The target is orotidine 5'-phosphate decarboxylase from Gammaproteobacteria, possibly only part of the protein: MKTKKVHSILHNVIDPSSCRLKIGKEMFTRFGPQFVTQLQQQGFDIFLDLKFHDIPNTVARAVAAAADLGVWMVNVHASGGSRMMRAAKESLSSFGKEAPLLTAVTVLTSMDQSDLH

The starting binder is a nanobody: QVQLVESGGGLVQAGGSLRLSCAVSGRTDSNSPVGWFRQAPGKEREFVAGIRGRIGITYVADSAKGRFTISRDNAKNSVYLQMDSLKPEDTALYYCAALSSRLALALFSPESAAYWGQGTQVTVSS

Structure prediction before any mutation:
Amino acid sequence: MKTKKVHSILHNVIDPSSCRLKIGKEMFTRFGPQFVTQLQQQGFDIFLDLKFHDIPNTVARAVAAAADLGVWMVNVHASGGSRMMRAAKESLSSFGKEAPLLTAVTVLTSMDQSDLH
Amino acid sequence: QVQLVESGGGLVQAGGSLRLSCAVSGRTDSNSPVGWFRQAPGKEREFVAGIRGRIGITYVADSAKGRFTISRDNAKNSVYLQMDSLKPEDTALYYCAALSSRLALALFSPESAAYWGQGTQVTVSS
């Protein structure tokens, strides 16, 4: 099953069982959580790719809010540190089987290699 | 251990309505996926409707869209199937099931169910 960006999806053409959808910051800002729910009701599993990065309590609340939406996967920035990542993981403990996958992205796949110095 | 008990089935005229109830006991997470399936004589058990997640994400099979509505009352630990505009082809034994995966609702098959109820008969006369 492949993950596809939402802006490229033609609902009437794509079988929901054949792919998962990624919703990033732009699409989520434009269309909000109702759009996530509508796509899930059509049968799509959603990767909510917002890369949360903030103080631990704020990230924990954001990750729990994503879990409330029923998304397949949510992510945080690894650069936020162990306290933030632990708080995010702990926020999911009450969700049981409905907990999303929680991933941490490494720094800057989009940065120039010279910027890593 | 999860137990599911269906009720509300019966005999109804075509065009009529029934409301099925599924009482869930033996508690796991109240937002765990629950699905309604049906089996007509000589046919495979097929998905009808499902609900999952804390906000109540609902799914309805194409054959039931616009006619059936799934809902949940977390305080009563119950899931409901409102069936309107019933047709003779809706005649079946209706089961509720606790699903084993949060992703299984997109692939709703009987094999994804961890626990089944005993079923409640719905008979729609013409």
């Amino acid at each position: 099953m492949k993950t596809k960006k939402v802006h490229s999806i033609l609902h009437n053409v794509i079988d929901p069982s054949s792919c998962r959808l990624k919703i990033g910051k732009e699409m989520f800002t434009r269309f909000g959580p109702q759009f996530v729910t509508q796509l899930q009701q059509q049968g799509f599993d959603i990767f909510l790719d917002l890369k949360f990065h903030d103080i631990p309590n704020t990230v924990a609340r954001a990750v729990a809010a994503a879990a409330d939406l029923g998304v397949w996967m949510v992510n945080v920035h690894a650069s936020g540190g162990s306290r933030m990542m632990r708080a995010a993981k702990e926020s999911l403990s009450s969700f049981g089987k409905e907990a999303p996958l929680l991933t941490a992205v490494t720094v800057l796949t989009s940065m120039d290699q010279s910027d890593l110095h | 251990q999860v137990q599911l008990v269906e009720s509300g089935g019966g005999l109804v005229q075509a065009g009529g309505s029934l409301r099925l109830s599924c009482a869930v006991s033996g508690r796991t997470d109240s937002n765990s996926p629950v699905g309604w399936f049906r089996q007509a004589p000589g046919k495979e058990r097929e998905f009808v409707a499902g609900i999952r997640g804390r906000i109540g994400i609902t799914y309805v099979a194409d054959s039931a869209k616009g006619r059936f509505t799934i809902s949940r009352d977390n305080a009563k630990n119950s899931v409901y199937l409102q069936m309107d505009s019933l047709k003779p082809e809706d005649t079946a034994l209706y089961y509720c099931a606790a699903l084993s995966s949060r992703l299984a609702l997109a692939l709703f098959s009987p094999e994804s169910a961890a626990y089944w109820g005993q079923g409640t008969q719905v008979t729609v006369s013409s």

Numbering is sequential along each chain, without an antibody scheme. The site spans helices and loops bearing the acidic target residues Asp45, Asp68 and Glu98. Initially, binder Arg52 and Arg54 in CDR2 form salt bridges with target Glu98 and Asp68 respectively, while CDR3 lies against target Asp45 and Trp72. All structures and outcomes here are computed, with none measured in the lab.

Problem: Should L105T+S109G be considered a gain-of-binding variant?

Solution: Yes, it gains predicted binding and becomes the running best. In CDR3, Leu105 has no lasting contact, whereas the smaller, polar threonine rests against target Met1 and Ser17. Binder position 109 makes no stable contact either way, though its contribution cannot be excluded.

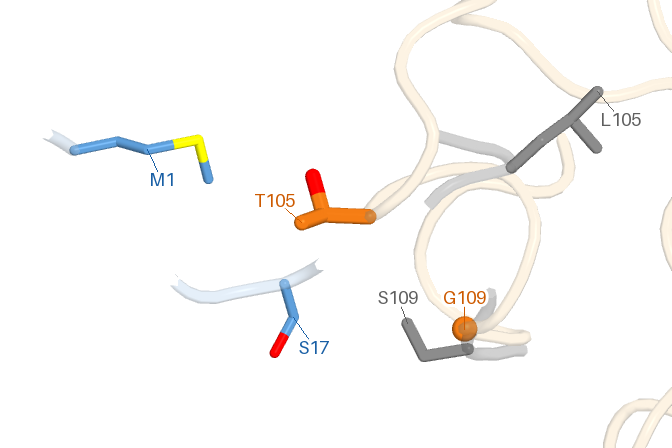
L105T+S109G near target Met1 and Ser17, with the old binder overlaid on the new pose, old side chains gray, new ones orange and target residues blue. Each close-up shows one of several predicted models, with close polar atoms joined by dashes; the text goes by what most predictions agree on, which may be fewer bonds.

Problem: After A104P+L107K, how well does this binder bind?

Solution: Better, by prediction, and both replacements are kept. Binder Ala104 touches target Gly43 and hydrogen-bonds through its backbone to Asp45; proline meets target Met1 instead. Binder Lys107 reaches target Met1 and Ser17, where leucine has no steady partner. Added reach and a stiffer CDR3 may outweigh the hydrogen bonds lost here and elsewhere.

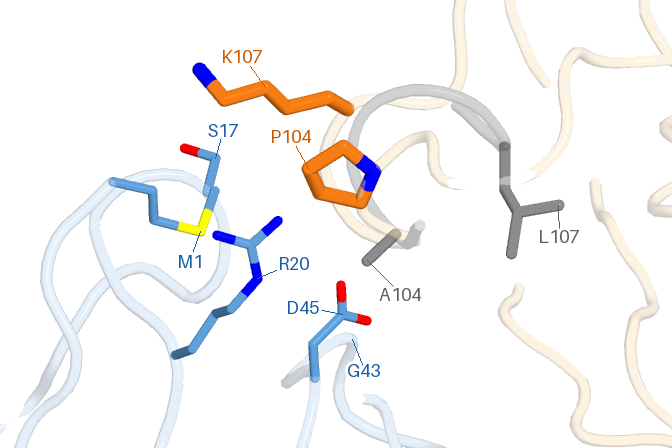
A104P+L107K with target Met1, Ser17, Gly43 and Asp45.

Problem: Would R54L+S101P be considered an affinity-maturing change?

Solution: No, predicted affinity erodes sharply, so the running best stands. The variant cannot be placed reliably. Leucine cannot reproduce binder Arg54's salt bridge to target Asp68 or hydrogen bond to Ser94, and proline probably disrupts binder Ser101's hydrogen bond to target Glu98.

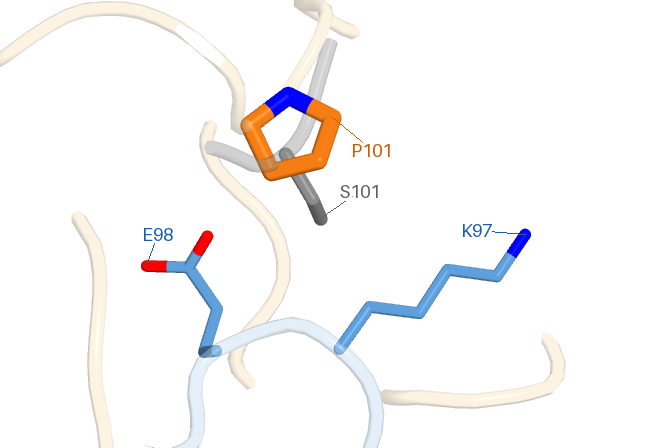
S101P overlaid on the earlier pose, with target Lys97 and Glu98.

Problem: Does D29E+S101Y weaken or strengthen the association with the target?

Solution: It greatly weakens the modelled association and is dropped. In CDR1, the longer Glu29 gains a hydrogen bond to target Lys97's backbone. Binder Tyr101, however, lies against target Lys97 and Glu98 without serine's hydrogen bond, and binder Thr105 loses its bonds to target Asp45. The bulky ring may displace CDR3.

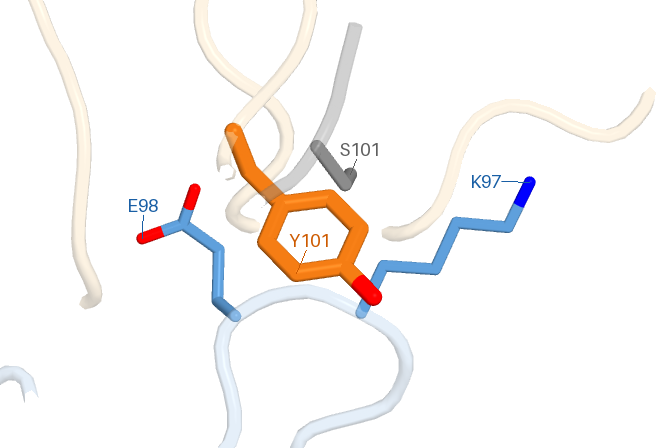
S101Y beside target Lys97 and Glu98.

Problem: Does N31S+L103V still hold onto the target as well as before?

Solution: Yes, it is predicted to hold even better, and becomes the running best. Binder Ser31 grazes target Phe95 as well as Glu98, while binder position 103 remains without a stable contact. Binder Arg54 regains a hydrogen bond to target Ser94's backbone, but the replacements' own contacts explain little.

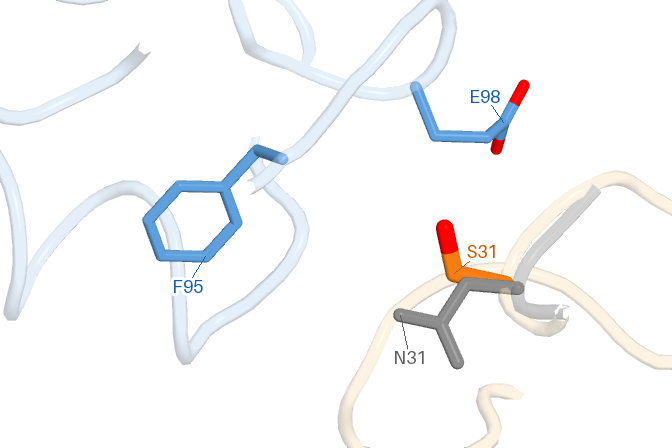
N31S near target Phe95 and Glu98.

Problem: Could you tell me whether I55V+R102P loses or gains affinity relative to the running best?

Solution: It loses much predicted affinity and is discarded. Binder Val55 stays against target Leu69 and adds a backbone hydrogen bond with Asp68. Binder Pro102 loses arginine's bond to target Ala99's backbone and only brushes Lys97 and Glu98. Proline may distort this stretch of CDR3.

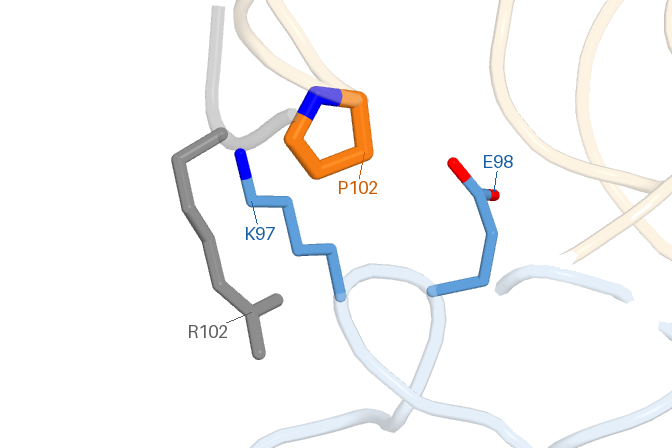
R102P near target Lys97 and Glu98, with the old binder overlaid on the new pose.

Problem: Should I55T+S101T be considered a gain-of-binding variant?

Solution: No, computed binding falls steeply, and neither replacement stays. With no dependable pose, the cause is uncertain. Polar threonine may suit target Leu69 less than binder Ile55 does, and an extra methyl at binder position 101 may crowd target Lys97 and Glu98.

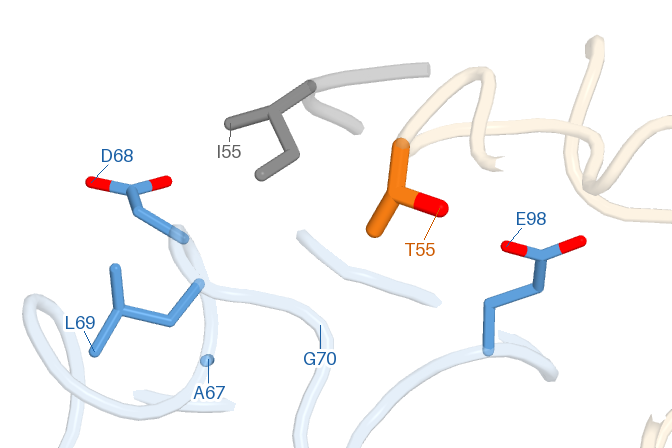
I55T with target Asp68, Leu69 and Gly70.

Problem: After P104A+K107N, how well does this binder bind?

Solution: Less well, by prediction, so the running best stands. Binder Ala104 only skims target Arg20 and Asp45, and the shorter Asn107 retains just target Ser17. Both positions let go of target Met1, which plausibly contributes to the loss.

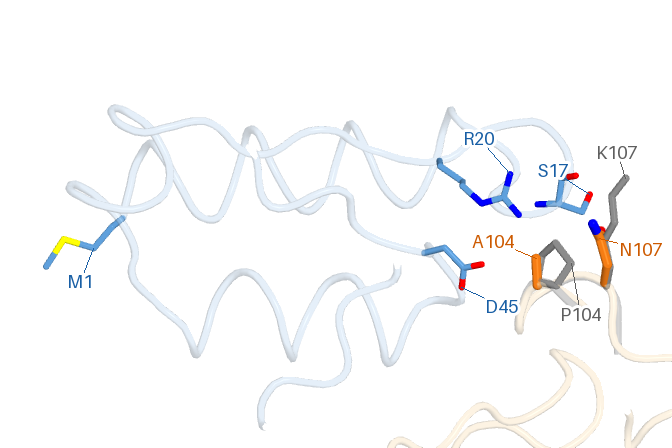
P104A+K107N with target Met1, Ser17, Arg20 and Asp45.

Problem: Would Y59H+R102Y be considered an affinity-maturing change?

Solution: No, it erodes predicted affinity and is set aside. Binder His59 keeps tyrosine's contacts with target Gln42 and Gly43 and adds a hydrogen bond to Gln41's backbone. Binder Tyr102 trades the bond to target Ala99 for contact with Lys97, and binder Thr105 loses its bonds to target Asp45. These losses apparently dominate.

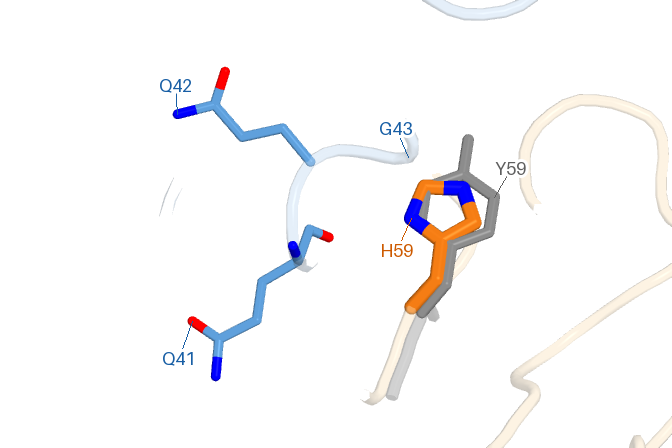
Y59H beside target Gln41, Gln42 and Gly43.

Problem: Does S32D+R54Y weaken or strengthen the association?

Solution: It weakens the modelled association severely and is dropped. Binder Tyr54 still touches target Phe95 but loses arginine's salt bridge to Asp68 and hydrogen bonds to Ser94. Binder Asp32, as peripheral as the serine it replaces, brings a possibly repulsive charge near target Glu98.

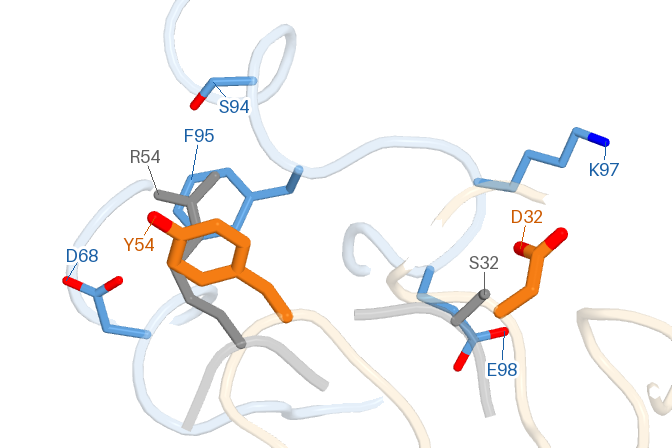
S32D+R54Y with target Asp68, Ser94, Phe95 and Glu98.

Problem: Does G53T+S101L still hold onto the target as well as before?

Solution: No, its predicted hold is far poorer, and it is discarded. No trustworthy pose emerges. Leucine lacks the hydroxyl that binder Ser101 offers target Glu98, while threonine may strain CDR2 at Gly53, which itself scarcely meets the target.

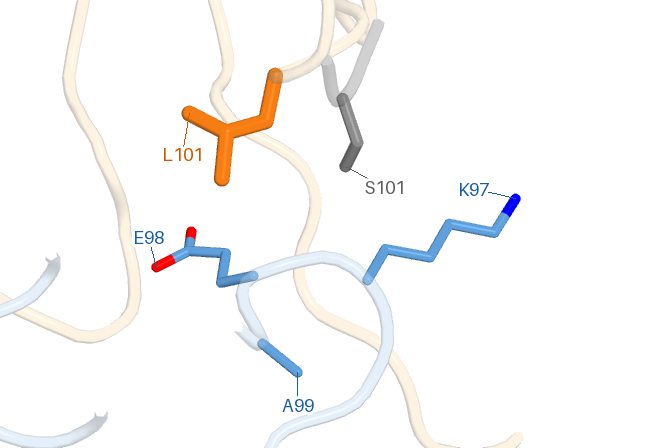
S101L near target Lys97, Glu98 and Ala99.

Problem: Could you tell me whether P104A+K107G loses or gains affinity?

Solution: It loses predicted affinity heavily, has no reliable pose and is dropped. It differs from the P104A+K107N round only at binder position 107, so glycine fares worse than asparagine there. It may forfeit contact with target Ser17 or loosen CDR3.

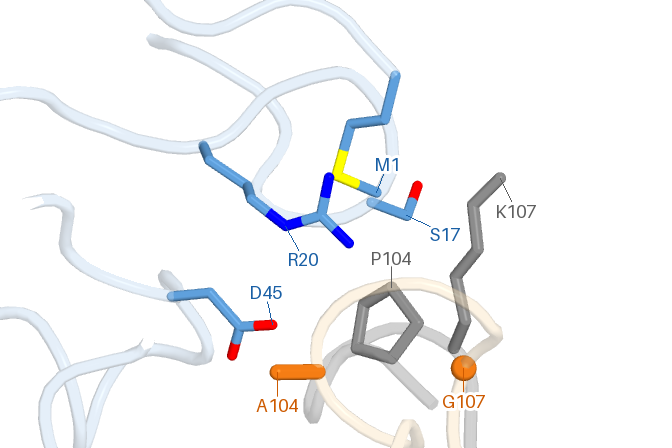
P104A+K107G overlaid on the earlier pose, with target Met1, Ser17, Arg20 and Asp45.

Problem: Should S32T+I55V be considered a gain-of-binding variant?

Solution: Yes, it gains predicted binding and becomes the running best. Binder Thr32 remains peripheral, and Val55 sits more loosely than isoleucine against target Asp68 and Leu69. The benefit may be indirect, as binder Ser31 and Arg52 settle against target Glu98. Valine's acceptability here suggests that proline causes the loss in the I55V+R102P round.

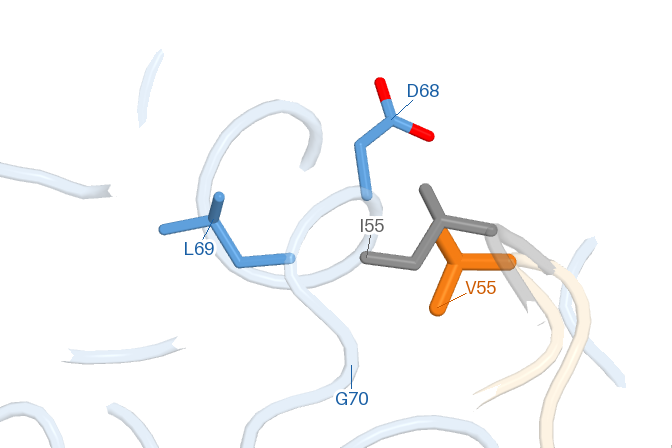
I55V beside target Asp68, Leu69 and Gly70.

Problem: After G53A+P104T, how well does this binder bind?

Solution: Far less well, by prediction, and neither replacement is kept. Its placement is too uncertain to read contacts from. Alanine may crowd CDR2, or threonine may sacrifice binder Pro104's rigidity and its fit against target Met1.

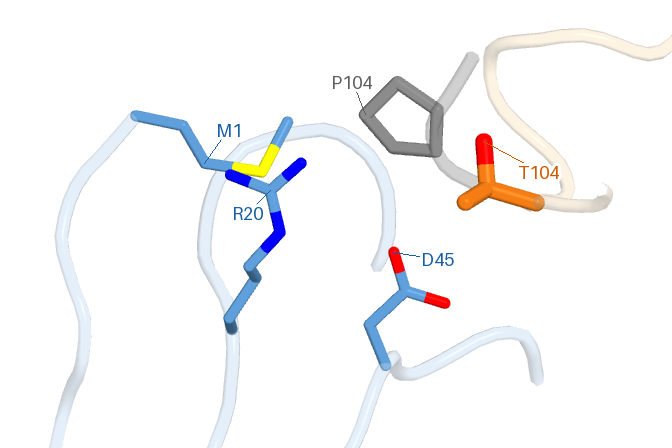
P104T with target Met1, Arg20 and Asp45.

Problem: Would A106Q+K107T be considered an affinity-maturing change?

Solution: No, computed affinity erodes greatly, and the running best stands. Binder Gln106 adds a hydrogen bond to target Pro16's backbone but gives up alanine's contact with Gly43, while binder Thr107 loses target Ser17. Contacts with target Lys97 and Glu98 also thin out, suggesting that the binder shifts.

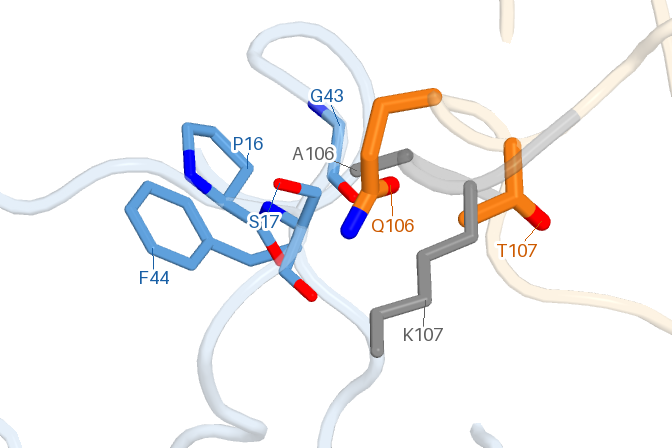
A106Q+K107T with target Pro16, Ser17, Gly43 and Phe44.

Problem: Does P33H+R54M weaken or strengthen the association?

Solution: It weakens the predicted association drastically, yields no credible pose and is discarded. Methionine has much of binder Arg54's length but no charge to pair with target Asp68. Histidine may also fit poorly where binder Pro33 rests on target Glu98.

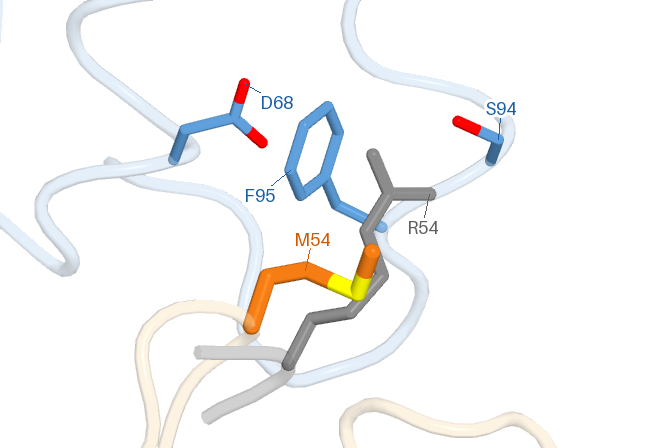
R54M near target Asp68, Ser94 and Phe95.

The overall best design carries N31S+S32T+I55V+L103V+A104P+L105T+L107K+S109G. It has a confidently modelled interface and is predicted to bind far better than the starting nanobody.

Its sequence is: QVQLVESGGGLVQAGGSLRLSCAVSGRTDSSTPVGWFRQAPGKEREFVAGIRGRVGITYVADSAKGRFTISRDNAKNSVYLQMDSLKPEDTALYYCAALSSRVPTAKFGPESAAYWGQGTQVTVSS

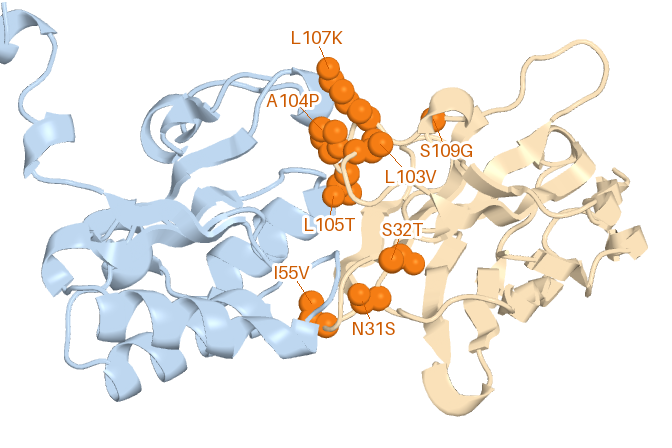
The final complex, with the target pale blue, the binder pale orange and side chains that differ from the start as orange spheres.

The predictions favor a binder that meets this acidic site with positive charge and hydrogen bonds: Arg52 and a small, polar Ser101 for target Glu98, Arg54 for target Asp68 and Ser94, and Thr105 for target Asp45. In CDR3, they also favor a rigid Pro104 against target Met1, a small Ala106 beside target Pro16 and Gly43, and a long Lys107 reaching target Ser17. Binder Asp29, Ser31 and Pro33 hold the target's Lys97–Glu98 loop, while binder Ile57 and Tyr59 supply nonpolar surface around target Gln40 and Gln42.

They disfavor variants that remove binder Arg54's charge, enlarge Gly53 or Ser101, replace Arg102 or Pro104, or shorten Lys107. Because replacements come in pairs, most of these single-position preferences are inferences. Overall, the predictions favor keeping the existing polar contacts over adding a hydrogen bond at their expense.